# Side-chain recognition between a minibinder and a BFN domain-containing protein

The target was a BFN domain-containing protein.

Target sequence: MIVLDVLGVRVEMPTNSPIVLLRERDGQRYVPIWIGAPEATAIAYAQQGVEPPRPLTHDLMATVITSLGRTLETVHITSVEENVFYAELHFDQGVVISSRPSDAIALALRTGTSILAPESLLEEVGITMAVEEEDEVERFREFLDQVSAEDFEEPAEHQEGSHDDGPPGDGPRTP

Starting minibinder: SNYFFLNLSIEEILKMAGGNVEIEEYYRDMLKEELREFKESGDDSEEGKELYKRGKKNLFHLERIIAVKKFLAQ

The two are predicted to dock like this:
């Protein structure tokens, strides 16, 4: 099992769709998950230390767990099927409850619980980002500013989605 | 609708973009449109089904790469 840290939540533009970003603690792989706005707010509040005047749903869930004398031992991001991520809440005494990742993360942050994923999940969906690659992209971008737009375009054989843009008069090829 | 991006591997798409996120976003949008057009074409051959499945997987991966880059950018 791999330990994941919660980097935060942000809204993806232009879709306005919230994303939670997880990172492998002892590695360089990232796991972005699109989530609902209420759950994104709950995650953000936990990270920022915001305590509303009245408990919200995930605050209440944490209180219920503790008041009933139970312990949330770990949260697992278990799998992806048809682009949907699945999670599990692992309690003391071997109790396991299925959950959305967003709810599991929101709860884990409130209870100080580790978020885990199997290596197979990271192999399937993990995104590797290297700092040197970001620097190289900036240097490459500077290089492209020195060349024509034609050099920026893709190979001619596959560059055009319209390989014969307007076969008769080619009118659609001009903006 | 010659399905240019649908016929590429994810590695080919990323190589063509050269790590540029704006180009990756353009390719994502083109792949998404090709997938829509391909599905509407009604091709239910085994090759067509496999091409569509691969394209959906490539789109999923490309969208997530873009999301990580944009999240990490300042």
């Amino acid at each position: 099992m791999i330990v994941l840290d919660v980097l935060g939540v942000r809204v993806e533009m232009p879709t306005n769709s919230p994303i939670v970003l997880l990172r492998e603690r002892d590695g360089q792989r990232y796991v972005p998950i699109w989530i609902g706005a209420p759950e994104a707010t709950a995650i953000a509040y936990a990270q920022q230390g915001v305590e509303p005047p009245r408990p919200l749903t995930h605050d209440l869930m944490a209180t219920v767990i503790t008041s009933l004398g139970r312990t949330l031992e770990t949260v697992h991001i278990t799998s992806v099927e048809e682009n949907v991520f699945y999670a599990e809440l692992h309690f003391d005494q071997g109790v396991v409850i299925s959950s959305r990742p967003s709810d599991a993360i929101a709860l884990a942050l409130r209870t100080g619980t580790s978020i885990l994923a199997p290596e197979s999940l990271l192999e399937e969906v993990g995104i590797t980002m290297a700092v040197e690659e970001e620097d190289e992209v900036e240097r490459f971008r500077e290089f492209l500013d020195q060349v024509s737009a034609e050099d920026f375009e893709e190979p001619a054989e596959h560059q055009e989605g319209s390989h014969d843009d307007g076969p008769p008069g080619d009118g659609p090829r001009t903006p | 609708s010659n399905y240019f991006f649908l016929n590429l591997s994810i590695e080919e798409i990323l190589k063509m973009a050269g790590g540029n996120v704006e180009i990756e976003e353009y390719y994502r949008d083109m792949l998404k449109e090709e997938l829509r057009e391909f599905k509407e074409s009604g091709d239910d051959s085994e090759e067509g089904k496999e091409l569509y499945k691969r394209g959906k997987k490539n789109l999923f991966h490309l969208e997530r790469i873009i999301a990580v880059k944009k999240f990490l950018a300042q």

All structures and binding effects here were predicted by a model, and experiments might show something different.

## The aromatic anchor and its neighbour

The first candidate changed binder Lys15 to Glu, Asn20 to Asp and Phe71 to Trp. Predicted binding improved, making it the incumbent, the best design so far and the basis for further edits. In the binder's third helix, Phe71 had rested against target strand residues Gly8, Val9, Arg10 and Leu21. Trp kept these contacts and a backbone hydrogen bond to Arg10, and also reached Ile19. The larger ring may have helped, as the other edited sites lay outside the interface, but the binder also moved, forming a salt bridge from its Lys57 to target Glu124.

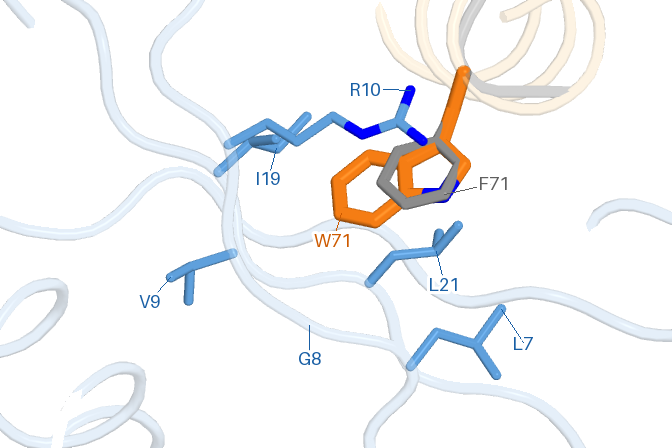
Phe71 to Trp near target Arg10, Ile19 and Leu21, with the old binder overlaid on the new pose (old side chain gray, new orange, target blue). In every panel, a dashed line is a polar contact in that particular model; the text follows the consensus of the predictions, so the two can differ.

Changing binder Lys53 to Ala and Leu72 to Arg sharply reduced predicted binding. Ala53 gave up a salt bridge to target Glu82. Arg72 gained one to target Glu133 and stayed against Met129, but left Tyr30. The new charge pair apparently could not offset these losses.

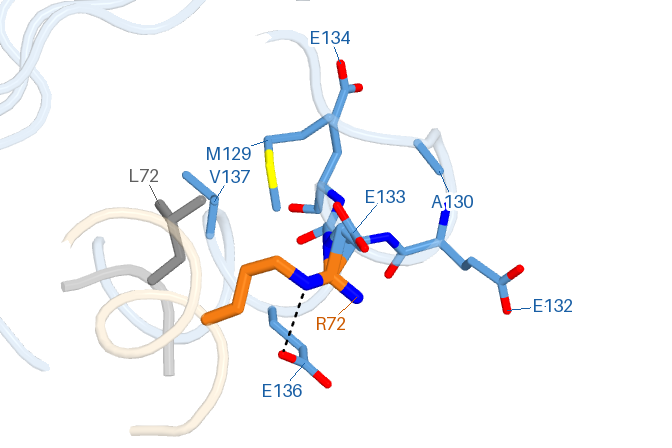
Leu72 to Arg beside target Met129 and Glu133.

With binder Leu8 changed to Lys, Glu63 to Met and Trp71 to Phe, predicted affinity fell. Position 8 stayed off the target, and Met63 settled against target Trp34. However, the binder sat differently, and Phe71 lacked both the Ile19 contact and the hydrogen bond to target Arg10, a possible source of the decline.

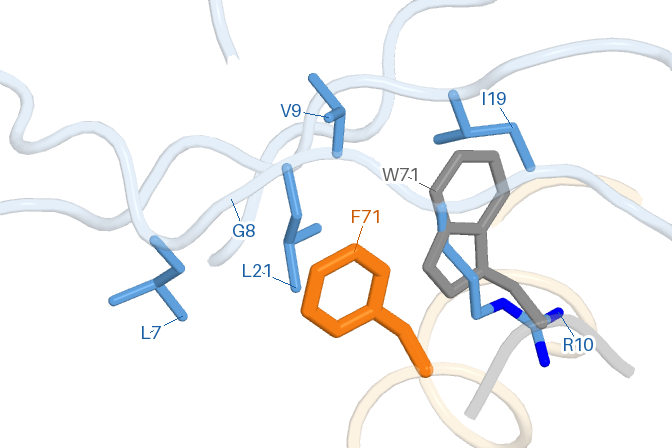
Trp71 to Phe near target Arg10, Ile19 and Leu21, with the old binder overlaid on the new pose.

## The middle of the third helix

The next candidate changed binder Lys57 to Met, Phe60 to Leu and Ala67 to Leu. Predicted binding was essentially unchanged, and the incumbent stayed. The salt bridge to target Glu124 disappeared, and Leu60 kept target Asn83 but lost Val80, Phe85 and Val125. Perhaps in compensation, Leu67 reached beyond target Trp34 to Ile19 and Pro32.

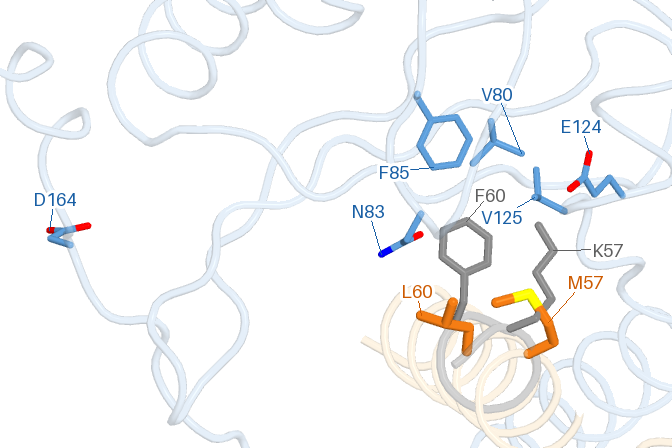
Phe60 to Leu and Lys57 to Met near target Asn83, Phe85 and Glu124.

Editing binder Glu34 to Asp, Glu63 to Met and Ile65 to Val brought a large fall in predicted affinity. Binder position 34 remained outside the interface, Met63 only grazed target Trp34, as Glu had, and Val65 still met target Ile127. The binder adopted another pose, but these local contacts did not explain the loss.

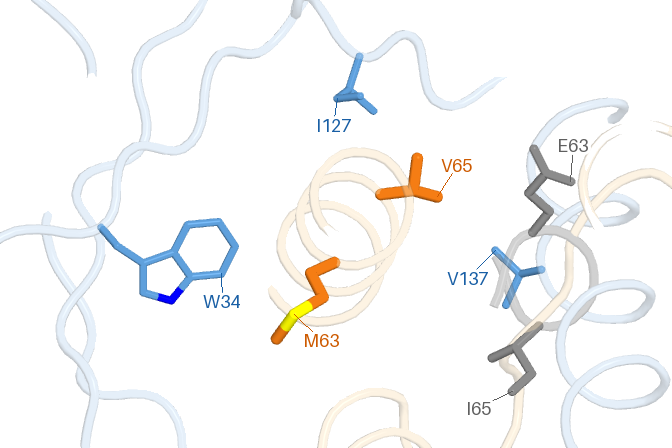
Ile65 to Val and Glu63 to Met near target Ile127 and Trp34, with the old binder superimposed on the new pose.

When binder Glu63 to Met was paired with Arg64 to Ser, predicted affinity rose, and this candidate became the incumbent. Met63 lay against target Trp34, plausibly a better partner for that ring than a carboxylate. Ser64 touched target Pro32 and Ile127, giving up arginine's hydrogen bond to the Pro32 backbone and its salt bridge to Asp164. Since Met63 had also appeared in two losing candidates, any benefit seemed to depend on its surroundings.

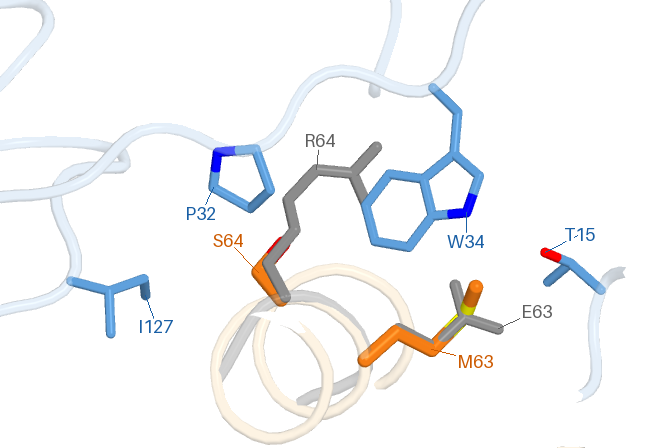
Arg64 to Ser and Glu63 to Met near target Pro32, Trp34 and Ile127, with the old binder overlaid on the new pose.

Binder Met16 to Phe, together with His61 to Tyr, reduced predicted binding. Position 16 made no lasting contact, while Tyr61 engaged target Ile127 more fully than His had. The binder moved, however, and its Lys56 lost a backbone hydrogen bond to target Asn83, which may have outweighed the added packing.

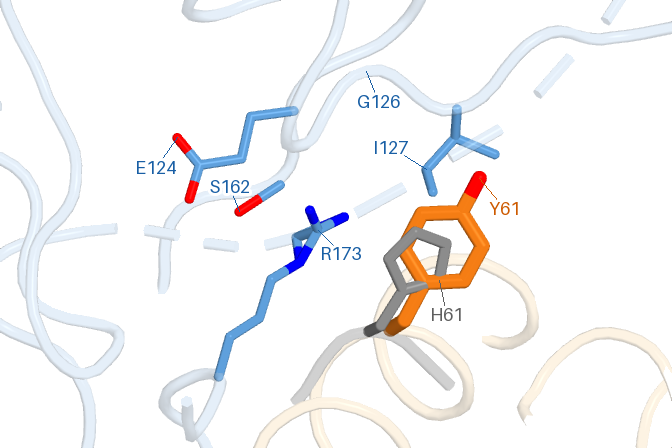
His61 to Tyr beside target Glu124, Gly126 and Ile127.

A candidate changing binder Glu12 to Asn, Phe60 to Arg and Leu72 to Ala had greatly reduced predicted binding. It could not be placed reliably on the target. Glu12 had been outside the interface, but Phe60 had touched target Trp34, Asn83 and Phe85, and Leu72 had covered Tyr30 and Met129. Removing both hydrophobic side chains probably cost too much packing.

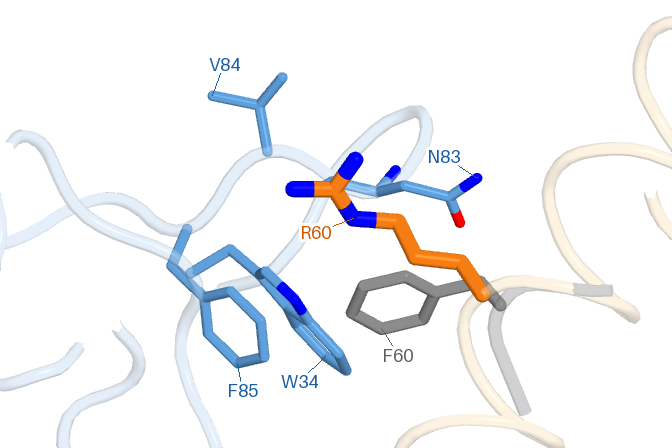
Phe60 to Arg near target Trp34, Asn83 and Phe85, with the candidate placed on the earlier pose.

Changing binder Phe4 to Arg, Arg28 to Met and Phe60 to Asn left predicted affinity about level, and the edits were not kept. Position 4 remained off the target, and Met28 lost arginine's contact with target Pro14. Asn60 exchanged aromatic packing for a hydrogen bond to target Asn83, suggesting that this site could accept a neutral polar group.

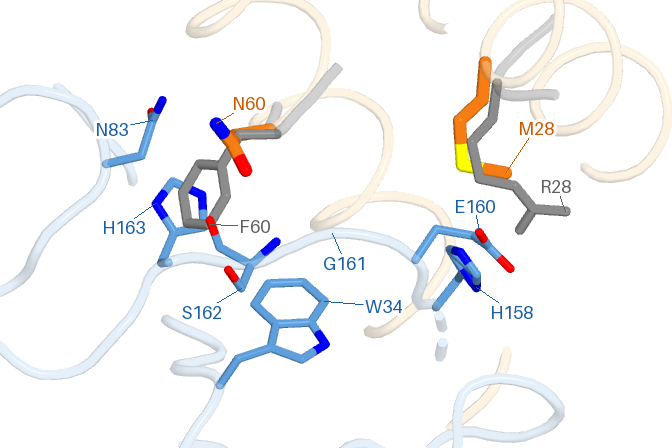
Phe60 to Asn and Arg28 to Met, with target Trp34 and Asn83 among the residues drawn.

## The helix end and the target's strands

After binder Phe4 was changed to Tyr, Tyr26 to Ile and Trp71 to Gln, predicted affinity fell steeply. No dependable pose emerged. Only Trp71 among these residues had held the target, spanning Leu7 through Arg10, Ile19 and Leu21. A polar amide was probably a poor cover for that largely nonpolar patch, although the other edits could have disturbed the binder's fold.

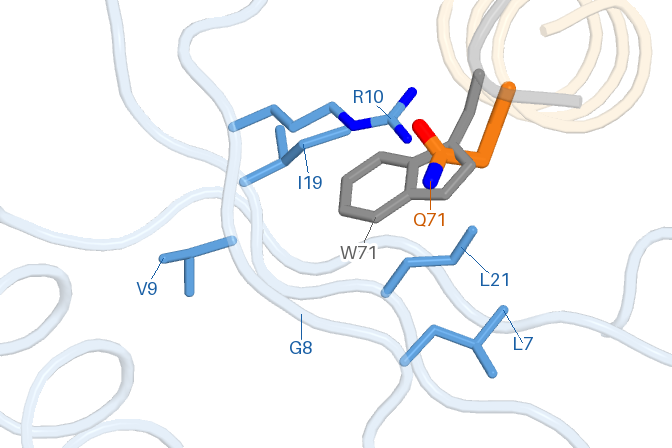
Trp71 to Gln near target Val9, Ile19 and Leu21, with the candidate placed on the earlier pose.

Binder Arg28 to Glu, Met63 to Gly and Leu72 to Arg together reduced predicted binding severely. The placement was again uncertain. The original side chains had met target Pro14, Trp34 and the Tyr30–Met129 patch, respectively. Glycine may have loosened the helix as well as removing a contact, while arginine put charge at a hydrophobic site.

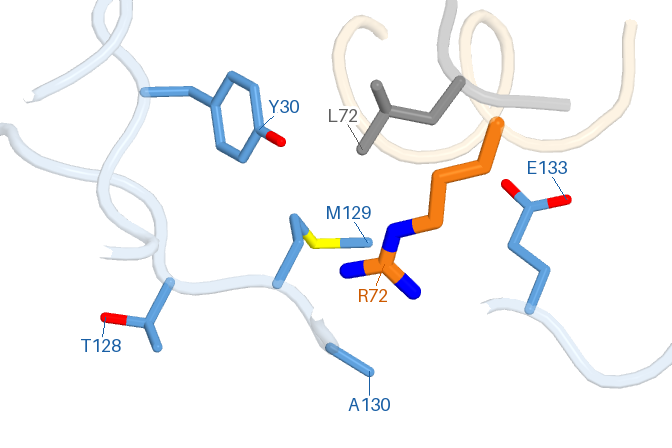
Leu72 to Arg near target Tyr30 and Met129, with the candidate superimposed on the earlier pose.

Another candidate changed binder His61 to Arg, Ser64 to Arg and Trp71 to Phe. Predicted binding improved, and it replaced the incumbent. Arg61 only brushed target Ile127, but the restored Arg64 lay along target Pro32, Trp34, Val125 and Ile127 and hydrogen-bonded to Asn83. Its long chain and polar tip plausibly suited this mixed surface, though its contribution was not isolated. Phe71 lost target Leu7 and Ile19 but, unlike in the earlier reversion, kept the hydrogen bond to Arg10.

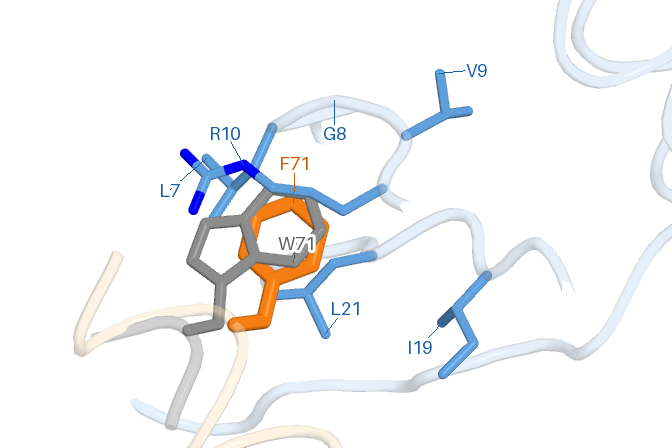
Trp71 to Phe among target Gly8, Val9, Arg10, Ile19 and Leu21.

With binder Arg28 edited to Lys, Val68 to Ile and Leu72 to His, predicted affinity dropped sharply. Position 28 lost only a glancing contact, and Ile68 kept valine's partners. The more polar His72 retained target Tyr30 but lost Met129, while binder Phe71 and Gln74 both lost hydrogen bonds to target Arg10. The helix end appeared less well seated.

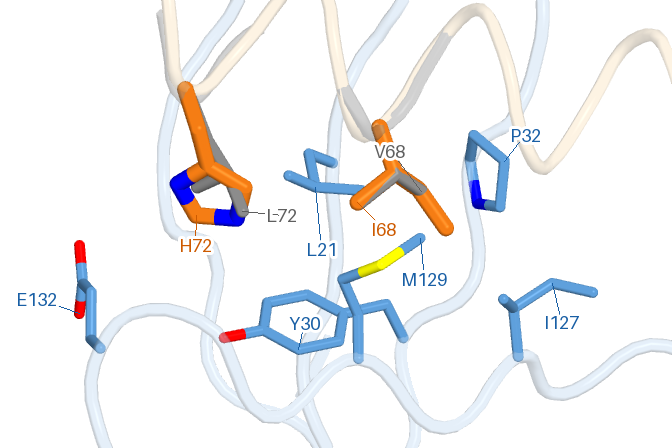
Val68 to Ile and Leu72 to His near target Tyr30, Pro32 and Met129, with the old binder overlaid on the new pose.

Changing binder Lys56 to Gly, Phe71 to Met and Leu72 to Tyr greatly reduced predicted binding. Without a trustworthy pose, only the former contacts offered clues. The edits removed the lysine that paired with target Glu82, took away the ring over Val9 and Leu21, and added bulk beside Tyr30 and Met129. Any of these could have contributed.

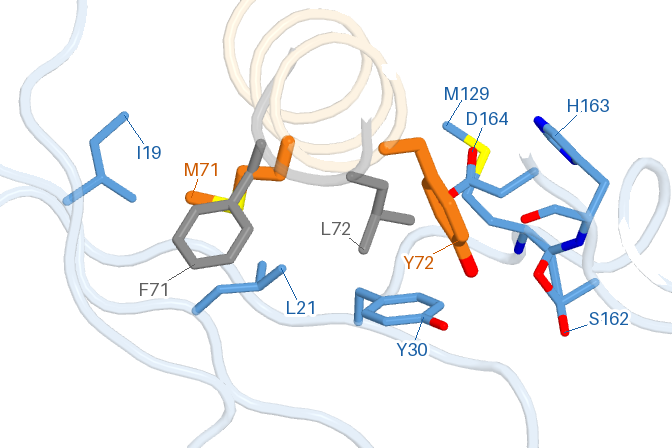
Phe71 to Met and Leu72 to Tyr near target Leu21, Tyr30 and Met129, with the candidate placed on the earlier pose.

For binder Ala67 to Ile, Val68 to Met and Gln74 to Tyr, the result was a large fall in predicted affinity. Ile67 and Met68 reached target Ile19 and Leu21, respectively, but both left Pro32. Tyr74 traded a hydrogen bond with target Arg10 for contact with Phe143. Binder Phe71 also lost target Gly8 and Val9, suggesting that bulkier neighbours had displaced it.

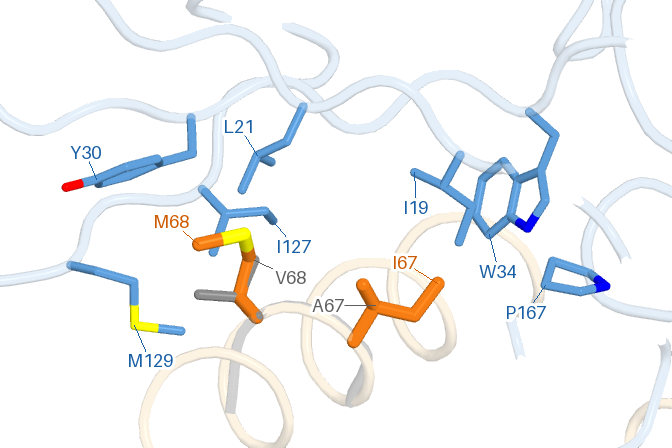
Val68 to Met and Ala67 to Ile near target Ile19, Leu21 and Trp34, with the old binder superimposed on the new pose.

## The whole interface

The best design overall came from the candidate combining His61 to Arg, Ser64 to Arg and Trp71 to Phe. Its predicted binding was greatly improved over the start, and its interface was modelled with confidence. With positions 64 and 71 restored, its net edits were Lys15 to Glu, Asn20 to Asp, His61 to Arg and Glu63 to Met.

Final minibinder: SNYFFLNLSIEEILEMAGGDVEIEEYYRDMLKEELREFKESGDDSEEGKELYKRGKKNLFRLMRIIAVKKFLAQ

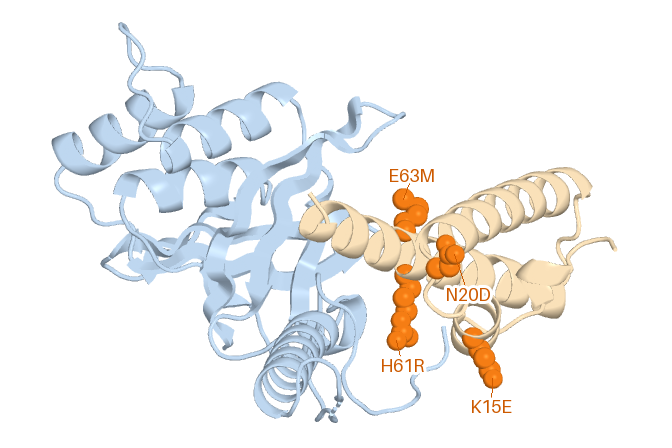
The final complex, with the target pale blue, the binder pale orange and side chains that differ from the start as orange spheres.

The predictions favored an interface carried by the binder's third helix. Near its end, they preferred Phe or Trp at position 71, covering target Gly8, Val9 and Leu21 with the backbone hydrogen bond to Arg10 intact, and Leu72 against target Tyr30 and Met129. In the middle, the best combination placed Met63 on target Trp34, Arg64 across Pro32 and Ile127, and compact Ala67 and Val68 around Pro32. Binder Ile65 added packing against target Ile127, while Lys56 and Gln74 supplied polar links to target Glu82 and Arg10. Position 60 was more permissive, accepting Phe, Leu or Asn.

The predictions disfavored every candidate that replaced binder Leu72, enlarged Val68 or removed the aromatic ring at position 71. Because those edits always came with others, they marked risks to avoid rather than individually established causes.